# Designing a minibinder for flagellar FliJ

How do you grip a protein surface where greasy side chains lie among positive charges? Burying hydrocarbon is favorable, but burying a charge without a partner is costly. That is the problem posed by our target, the flagellar FliJ protein from Acidobacteriota, at a site made of helical surface and an N-terminal loop.

Here is the target: MARFRFRLEPVLQMRQRAEDQAQQALARAERQLQEAERGLALAENRLGDAYAAANEAERGGADVIRLTWHRNWIVVKTRDVEAARLDVRDRLETRDLRLRQAQEARKQRLVLARFKDRAQQAYDADVARLEMQAIDELATIKAARRAGDFQ

And here is our starting binder, 66 residues long: SETMAELFDRLLRAFREGDFDEAIDTLIQALMLAEDNGDEEADRVLTRFGIAVNNRMGDDDDDDDD

Computed backbone of the complex, before any changes:
């Protein structure tokens, strides 16, 4: 008996799995970006503390050796901020790649899912047409037999 | 990237050769291009051809009791 059979169902399932995998990779990249952003915020706070400590030492009349130490410490913390910014940039690039990959996988699944819906609709319309044909043929035969009975 | 005409040629060739894996992959690419371009005529033609691909695969599976 004819039922609608979507022979591309295994392909649709494979595309669904591919989309799920791409979404998981994106979620991991987003978590890694969030951690890098927290690392940058921490590095920025530590640089701010280094500037505050240098300012306090200057107001307190610290000697040249101590002020030189504070300046060197600021250089170290500035480099820490620069490294954290590069890490955020790298994680953002990875997240953007995973986003494009997830969007592509989603497009492939949606196109195939929409095709499945259209194929189902075409099948249902053909079944309905054939049913109407059979009903019309029965009514025609019944009317012909009724007319023949008067003869 | 391939044009719609090149994708149609690949699709027809794959279908005629019975290479359904290539036909399906090409069909997906062509449907995506039609969607990206808003090309409703291509979308209709590709959908009707995809139904033919789906039905041809069913001819090989007619003795299944599913």

Every structure and outcome you will meet is a computer prediction, with nothing measured. A script chooses the replacements, and each mutant is made from and compared with the template, our best design so far. The residues replaced always belong to the binder, and their partners to the target.

## 1. Ile24→Phe, Ile28→Trp and Met32→Trp

We begin on the binder's second helix, where Ile24 touches the target's Leu8 and Val11, Ile28 touches Gln108 and Leu112, and Met32 touches Gln108 and Val111. For this binder, the three replacements are predicted to hinder binding. No reliable arrangement of the complex emerges. Three aromatic rings may be too bulky here, though we cannot blame any one.

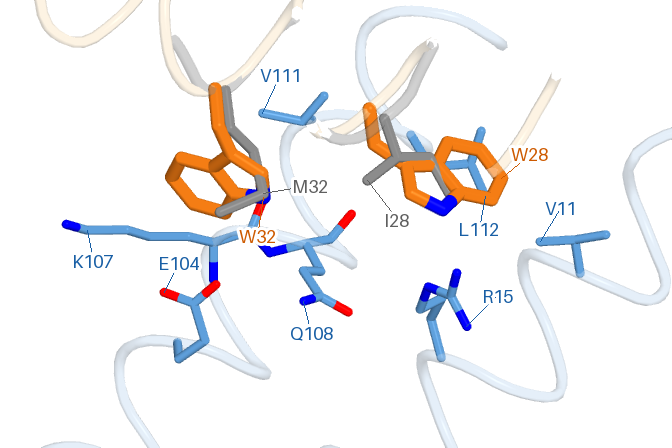
Ile28→Trp and Met32→Trp, overlaid on the template's pose near Gln108, Val111 and Leu112, with old side chains gray, new ones orange and target residues blue. Each close-up shows one of several predicted models, with close polar atoms joined by dashes; some don't hold up in repeat predictions, and the text doesn't count them.

## 2. Ile28→Leu and Leu31→Glu

Ile28 rests against Gln108 and Leu112, and Leu31 against Val111. The mutant is a looser predicted binder than the template, and its placement is uncertain. A carboxylate facing valine is a plausible cause, but the reshaped side chain at 28 could also matter.

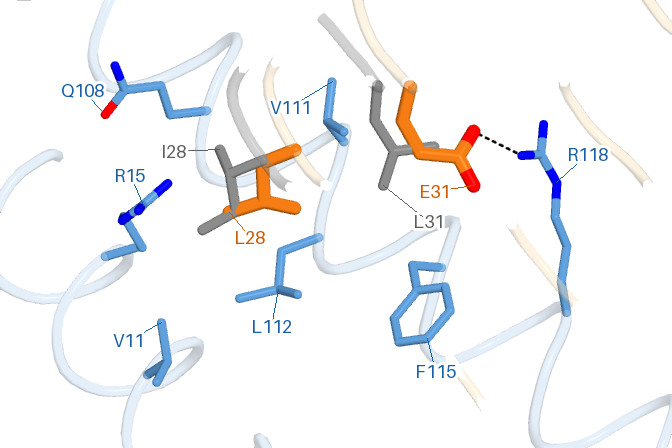
Ile28→Leu and Leu31→Glu beside Gln108, Val111 and Leu112.

## 3. Asp61→Glu

Asp61, on the third helix, forms a salt bridge with Arg7 in the target's loop. Lengthening it has essentially no effect on predicted binding, so we keep the template. The glutamate only grazes Arg7, which suggests that this bridge contributes little here.

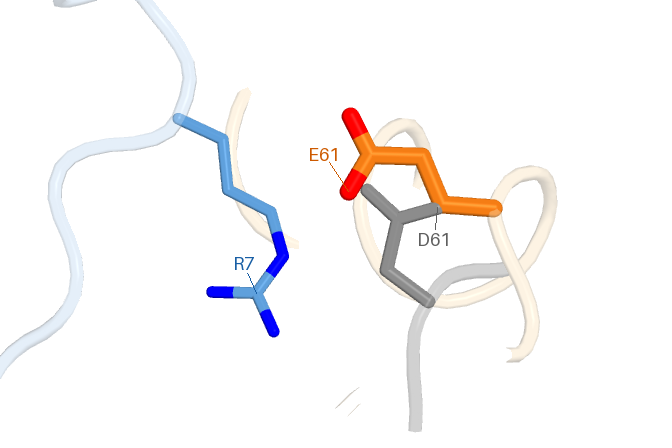
Asp61→Glu beside Arg7.

## 4. Ile28→Gln and Asp61→Tyr

Now we change both Ile28's hydrophobic contact with Leu112 and Asp61's charge pair with Arg7. In the prediction, this seems to hurt, and the binder finds no convincing position. Since the bridge just looked dispensable, I suspect the polar amide at 28, although tyrosine's bulk remains a possibility.

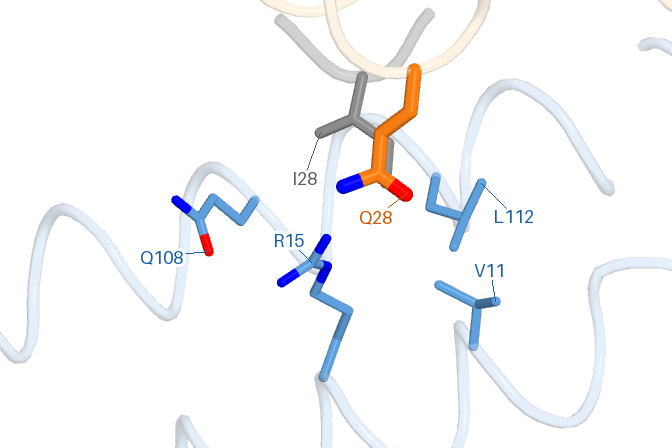
Ile28→Gln near Gln108 and Leu112.

## 5. Gly50→Ala

Gly50, on the third helix, just brushes Phe115. Adding a methyl group hinders modelled binding and leaves the docking uncertain. Alanine usually suits helices, so perhaps the cost lies in how closely this helix can settle against the target.

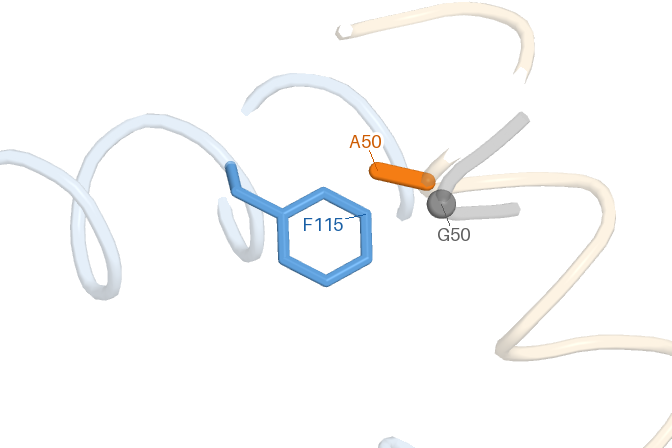
Gly50→Ala beside Phe115.

## 6. Asp25→Glu and Met32→Val

Asp25 pairs with Arg15, while Met32 lies against Gln108 and Val111. The result is a tighter predicted binder, and it becomes the template. Glu25 keeps the salt bridge, Val32 adds Lys107 to the methionine's partners, and the binder's Asn54 now touches Leu8. A longer acid may reach more comfortably, or a compact valine may fit better; this mutant cannot separate them.

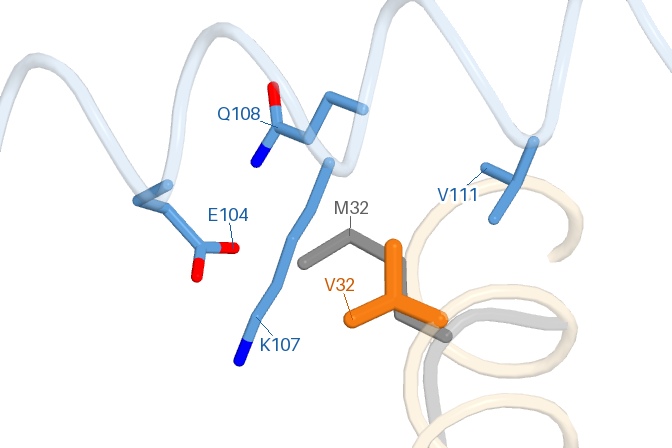
Met32→Val among Glu104, Lys107, Gln108 and Val111.

## 7. Arg56→Gly

Arg56, on the third helix, has no lasting contact with the target. Introducing glycine impairs predicted binding, and no dependable complex appears. The contacts do not explain this, though glycine's flexibility could weaken the helix.

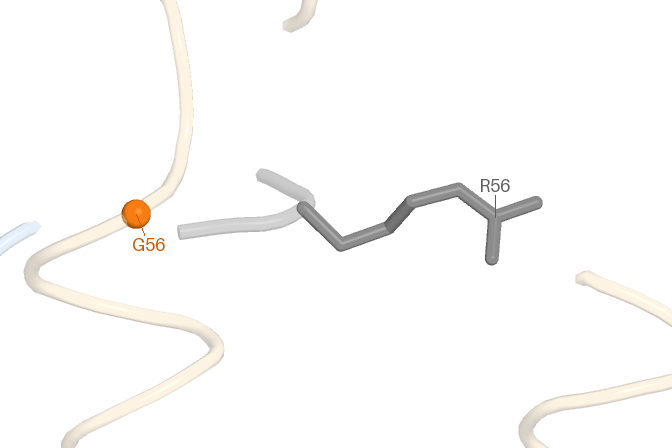
Arg56→Gly overlaid on the template's pose, with no target residue near enough to draw.

## 8. Glu35→Leu, Ile51→Phe and Asn54→Gln

Glu35 forms a salt bridge with Arg114, and Ile51 touches Ala119. Asn54 touches Leu8 and hydrogen-bonds to the backbone of Arg5 and Arg7. Changing all three seems to help predicted binding greatly, and we carry them forward.

Look at what Phe51 covers: Phe115, Arg118, Ala119 and Ala122. Leu35 trades the bridge for contact with Val111, and Gln54 leans on Arg7 while keeping the bond to its backbone. Elsewhere in the binder, Asp36 reaches Lys107 and Thr47 hydrogen-bonds to Arg118, although Ile28 slips off Leu112. Broader hydrophobic burial is a likely reason, but the credit belongs to the set.

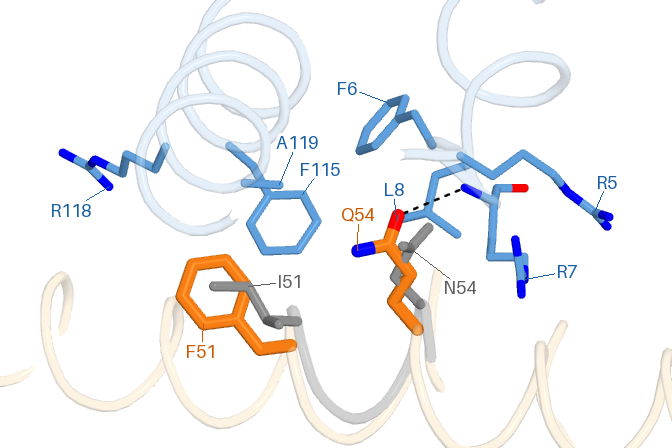
Ile51→Phe and Asn54→Gln near Arg5, Arg7, Phe115, Arg118 and Ala119.

## 9. Leu31→Phe, Gln54→Arg and Asp61→Pro

Leu31 touches Val111, Gln54 bonds to Arg7's backbone, and Asp61 now pairs with Arg5. For this binder, the combination is predicted to hinder binding severely. Phe31 adds contact with Phe115, but Arg54 touches Arg7 without the hydrogen bond, and Pro61 loses its hold on the target. Adding positive charge and removing an acid probably suits this arginine-bearing loop poorly, and proline may distort the helix.

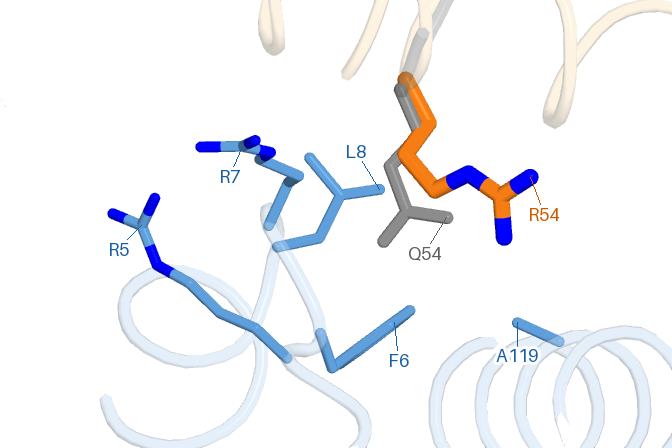
Gln54→Arg beside Arg5, Phe6, Arg7 and Leu8.

## 10. Glu25→Arg, Val32→Ile and Gly58→Leu

Glu25 pairs with Arg15, Val32 sits against Lys107, Gln108 and Val111, and Gly58 skims Arg7. This mutant is a far looser predicted binder than the template. Ile32 keeps the same partners, Leu58 meets Arg5 and Arg7, and the binder's Asp62 bridges to Arg5. However, Arg25 has no steady partner, Leu35 leaves Val111, and Asp36 stops resting on Lys107. Repulsion from Arg15 is my leading guess, though the larger side chains could also shift the binder.

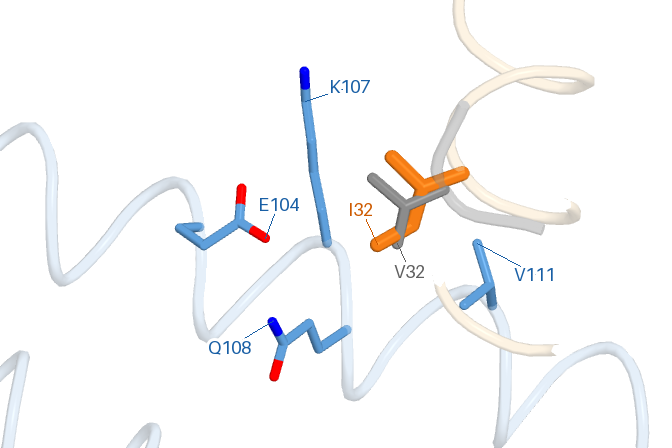
Val32→Ile among Glu104, Lys107, Gln108 and Val111.

## 11. Asp36→Leu and Gly50→Ala

Asp36 rests on Lys107 and forms a salt bridge with it; Gly50 lightly touches Phe115. Together, these replacements impair predicted binding. Leu36 keeps the contact but cannot pair with the charge. Ala50 presses on Phe115, and Thr47 no longer lies against Arg118. Both mutants with Ala50 fall behind, so the methyl group may be in the way, with the lost bridge possibly adding to the cost.

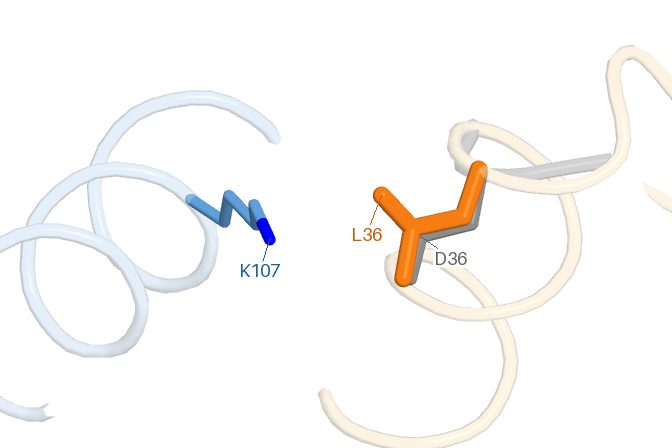
Asp36→Leu beside Lys107.

## 12. Leu31→Phe

Leu31, whose partner is Val111, now changes alone. This seems to help predicted binding, and the mutant becomes the template. The ring spans Val111 and Phe115, plausibly covering more hydrophobic surface, and Leu35 gains contact with Lys107. So mutant 9's decline probably came from Arg54, Pro61 or both. A useful replacement can hide in a losing combination.

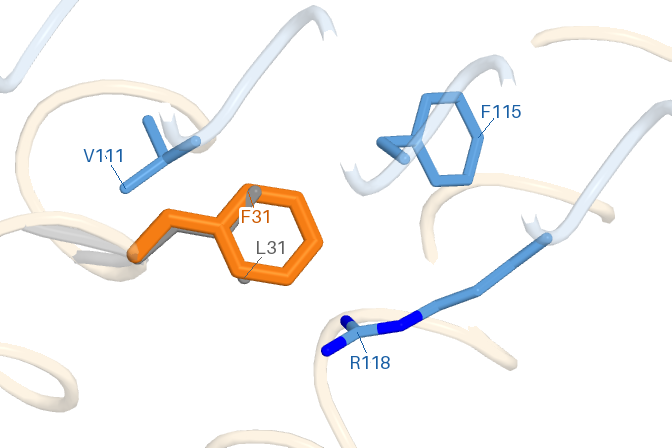
Leu31→Phe near Val111, Phe115 and Arg118.

## 13. Thr47→Asp, Phe51→Trp and Met57→Phe

Thr47 touches Phe115 and hydrogen-bonds to Arg118, Phe51 covers the stretch from Phe115 to Ala122, and Met57 lies on Arg7 and Leu8. For this binder, the replacements sharply hinder modelled binding, leaving no trustworthy complex. Aspartate might seem a good match for arginine, but it would also put a charge against Phe115. Either larger ring could cause crowding too.

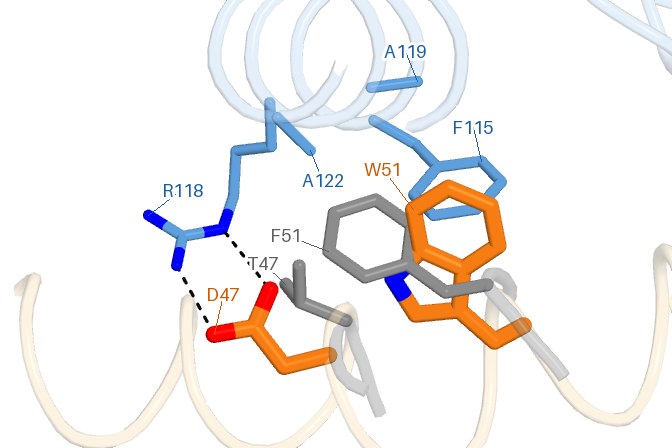
Thr47→Asp and Phe51→Trp near Phe115, Arg118, Ala119 and Ala122.

## 14. Phe31→Ile, Gln54→Ser and Asp61→Asn

Phe31 spans Val111 and Phe115. Gln54 touches Phe6 and bonds to Arg7's backbone, while Asp61 pairs with Arg5 and Arg7. We get a much looser predicted binder, with no well-defined position. Less hydrophobic coverage, shorter reach to the loop and a missing charge could all contribute.

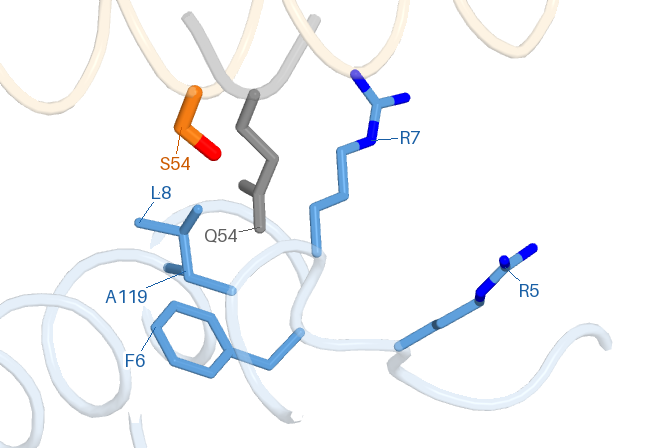
Gln54→Ser beside Arg5, Phe6, Arg7 and Leu8.

## 15. Glu25→Met and Thr47→Val

Glu25 bridges to Arg15, and Thr47 touches Phe115 while hydrogen-bonding to Arg118. Making both nonpolar impairs predicted binding. Met25 finds no stable partner, Val47 keeps only a nonpolar contact with Arg118, and the binder's Asp43 loses its bridge to Arg114. Valine has threonine's shape without its hydroxyl, so lost polar pairing at either position is a reasonable explanation.

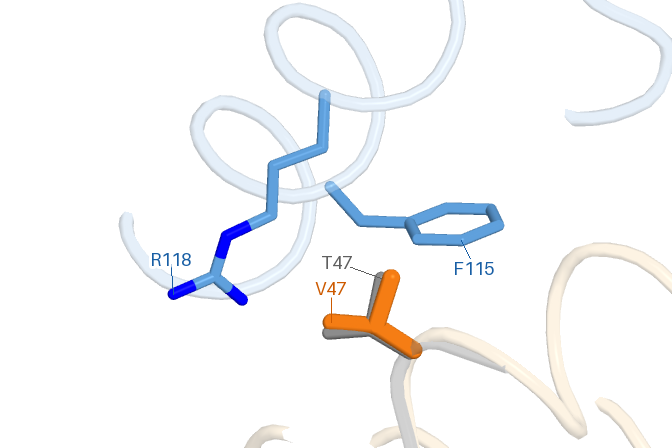
Thr47→Val beside Phe115 and Arg118.

## 16. Ile28→Val, Phe31→Met and Asp43→Asn

Ile28 touches Gln108 and, once again, Leu112. Phe31 covers Val111 and Phe115, and Asp43 pairs with Arg114 and Arg118. These changes seem to hurt predicted binding badly. Met31 keeps the ring's partners, but Val28 falls short of Leu112, Asn43 hardly reaches the arginines, and Thr47 loses its hydrogen bond. Thinner packing and lost charge pairing may share the blame.

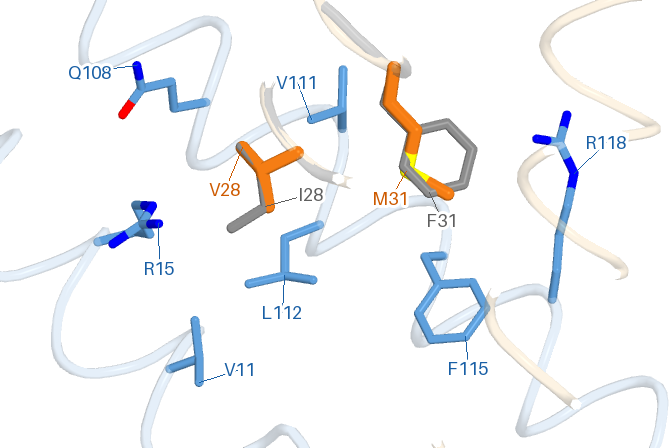
Ile28→Val and Phe31→Met near Gln108, Val111, Leu112 and Phe115.

## 17. Ile24→His

Ile24 nestles against Leu8 and Val11. For this binder, histidine is predicted to hinder binding greatly. It touches the same residues, while farther along Asp36 no longer rests on Lys107. Keeping the same neighbors is evidently not enough: a flat, polar ring probably fits poorly between hydrocarbon side chains.

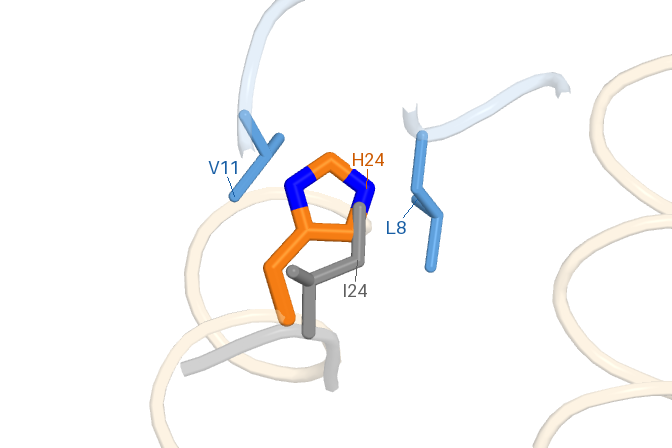
Ile24→His beside Leu8 and Val11.

## What this target wants

Our best design is mutant 12, which carries Asp25→Glu, Leu31→Phe, Met32→Val, Glu35→Leu, Ile51→Phe and Asn54→Gln. Its interface is confidently modelled, and its predicted binding is far better than the starting design's.

Here is its sequence: SETMAELFDRLLRAFREGDFDEAIETLIQAFVLALDNGDEEADRVLTRFGFAVQNRMGDDDDDDDD

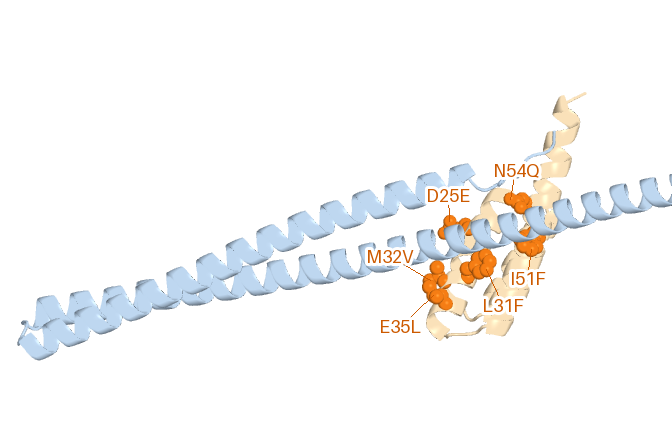
The final complex, with the target pale blue, the binder pale orange and side chains that differ from the start as orange spheres.

The predictions favor a closely fitted hydrophobic core. The binder's Ile24 meets the target's Leu8 and Val11, Ile28 meets Leu112, and Val32 and Leu35 flank Val111. Phenylalanines at 31 and 51 both reach Phe115.

Around that core, they favor acids facing the target's positive charges: Glu25 for Arg15, Asp36 for Lys107, and Asp43 for Arg114 and Arg118. Thr47 offers Arg118 a hydroxyl. At the loop, Gln54 bonds to the backbone, Met57 covers Arg7 and Leu8, and position 61 appears to tolerate either acid.

The firmest preferences, from single replacements, are phenylalanine over leucine at 31, isoleucine over histidine at 24, glycine over alanine at 50, and arginine over glycine at 56. More tentatively, the predictions disfavor tryptophans in the core, polar groups against hydrophobic patches, positive charges facing the target's arginines, and neutralizing the acids at 25, 36 and 43.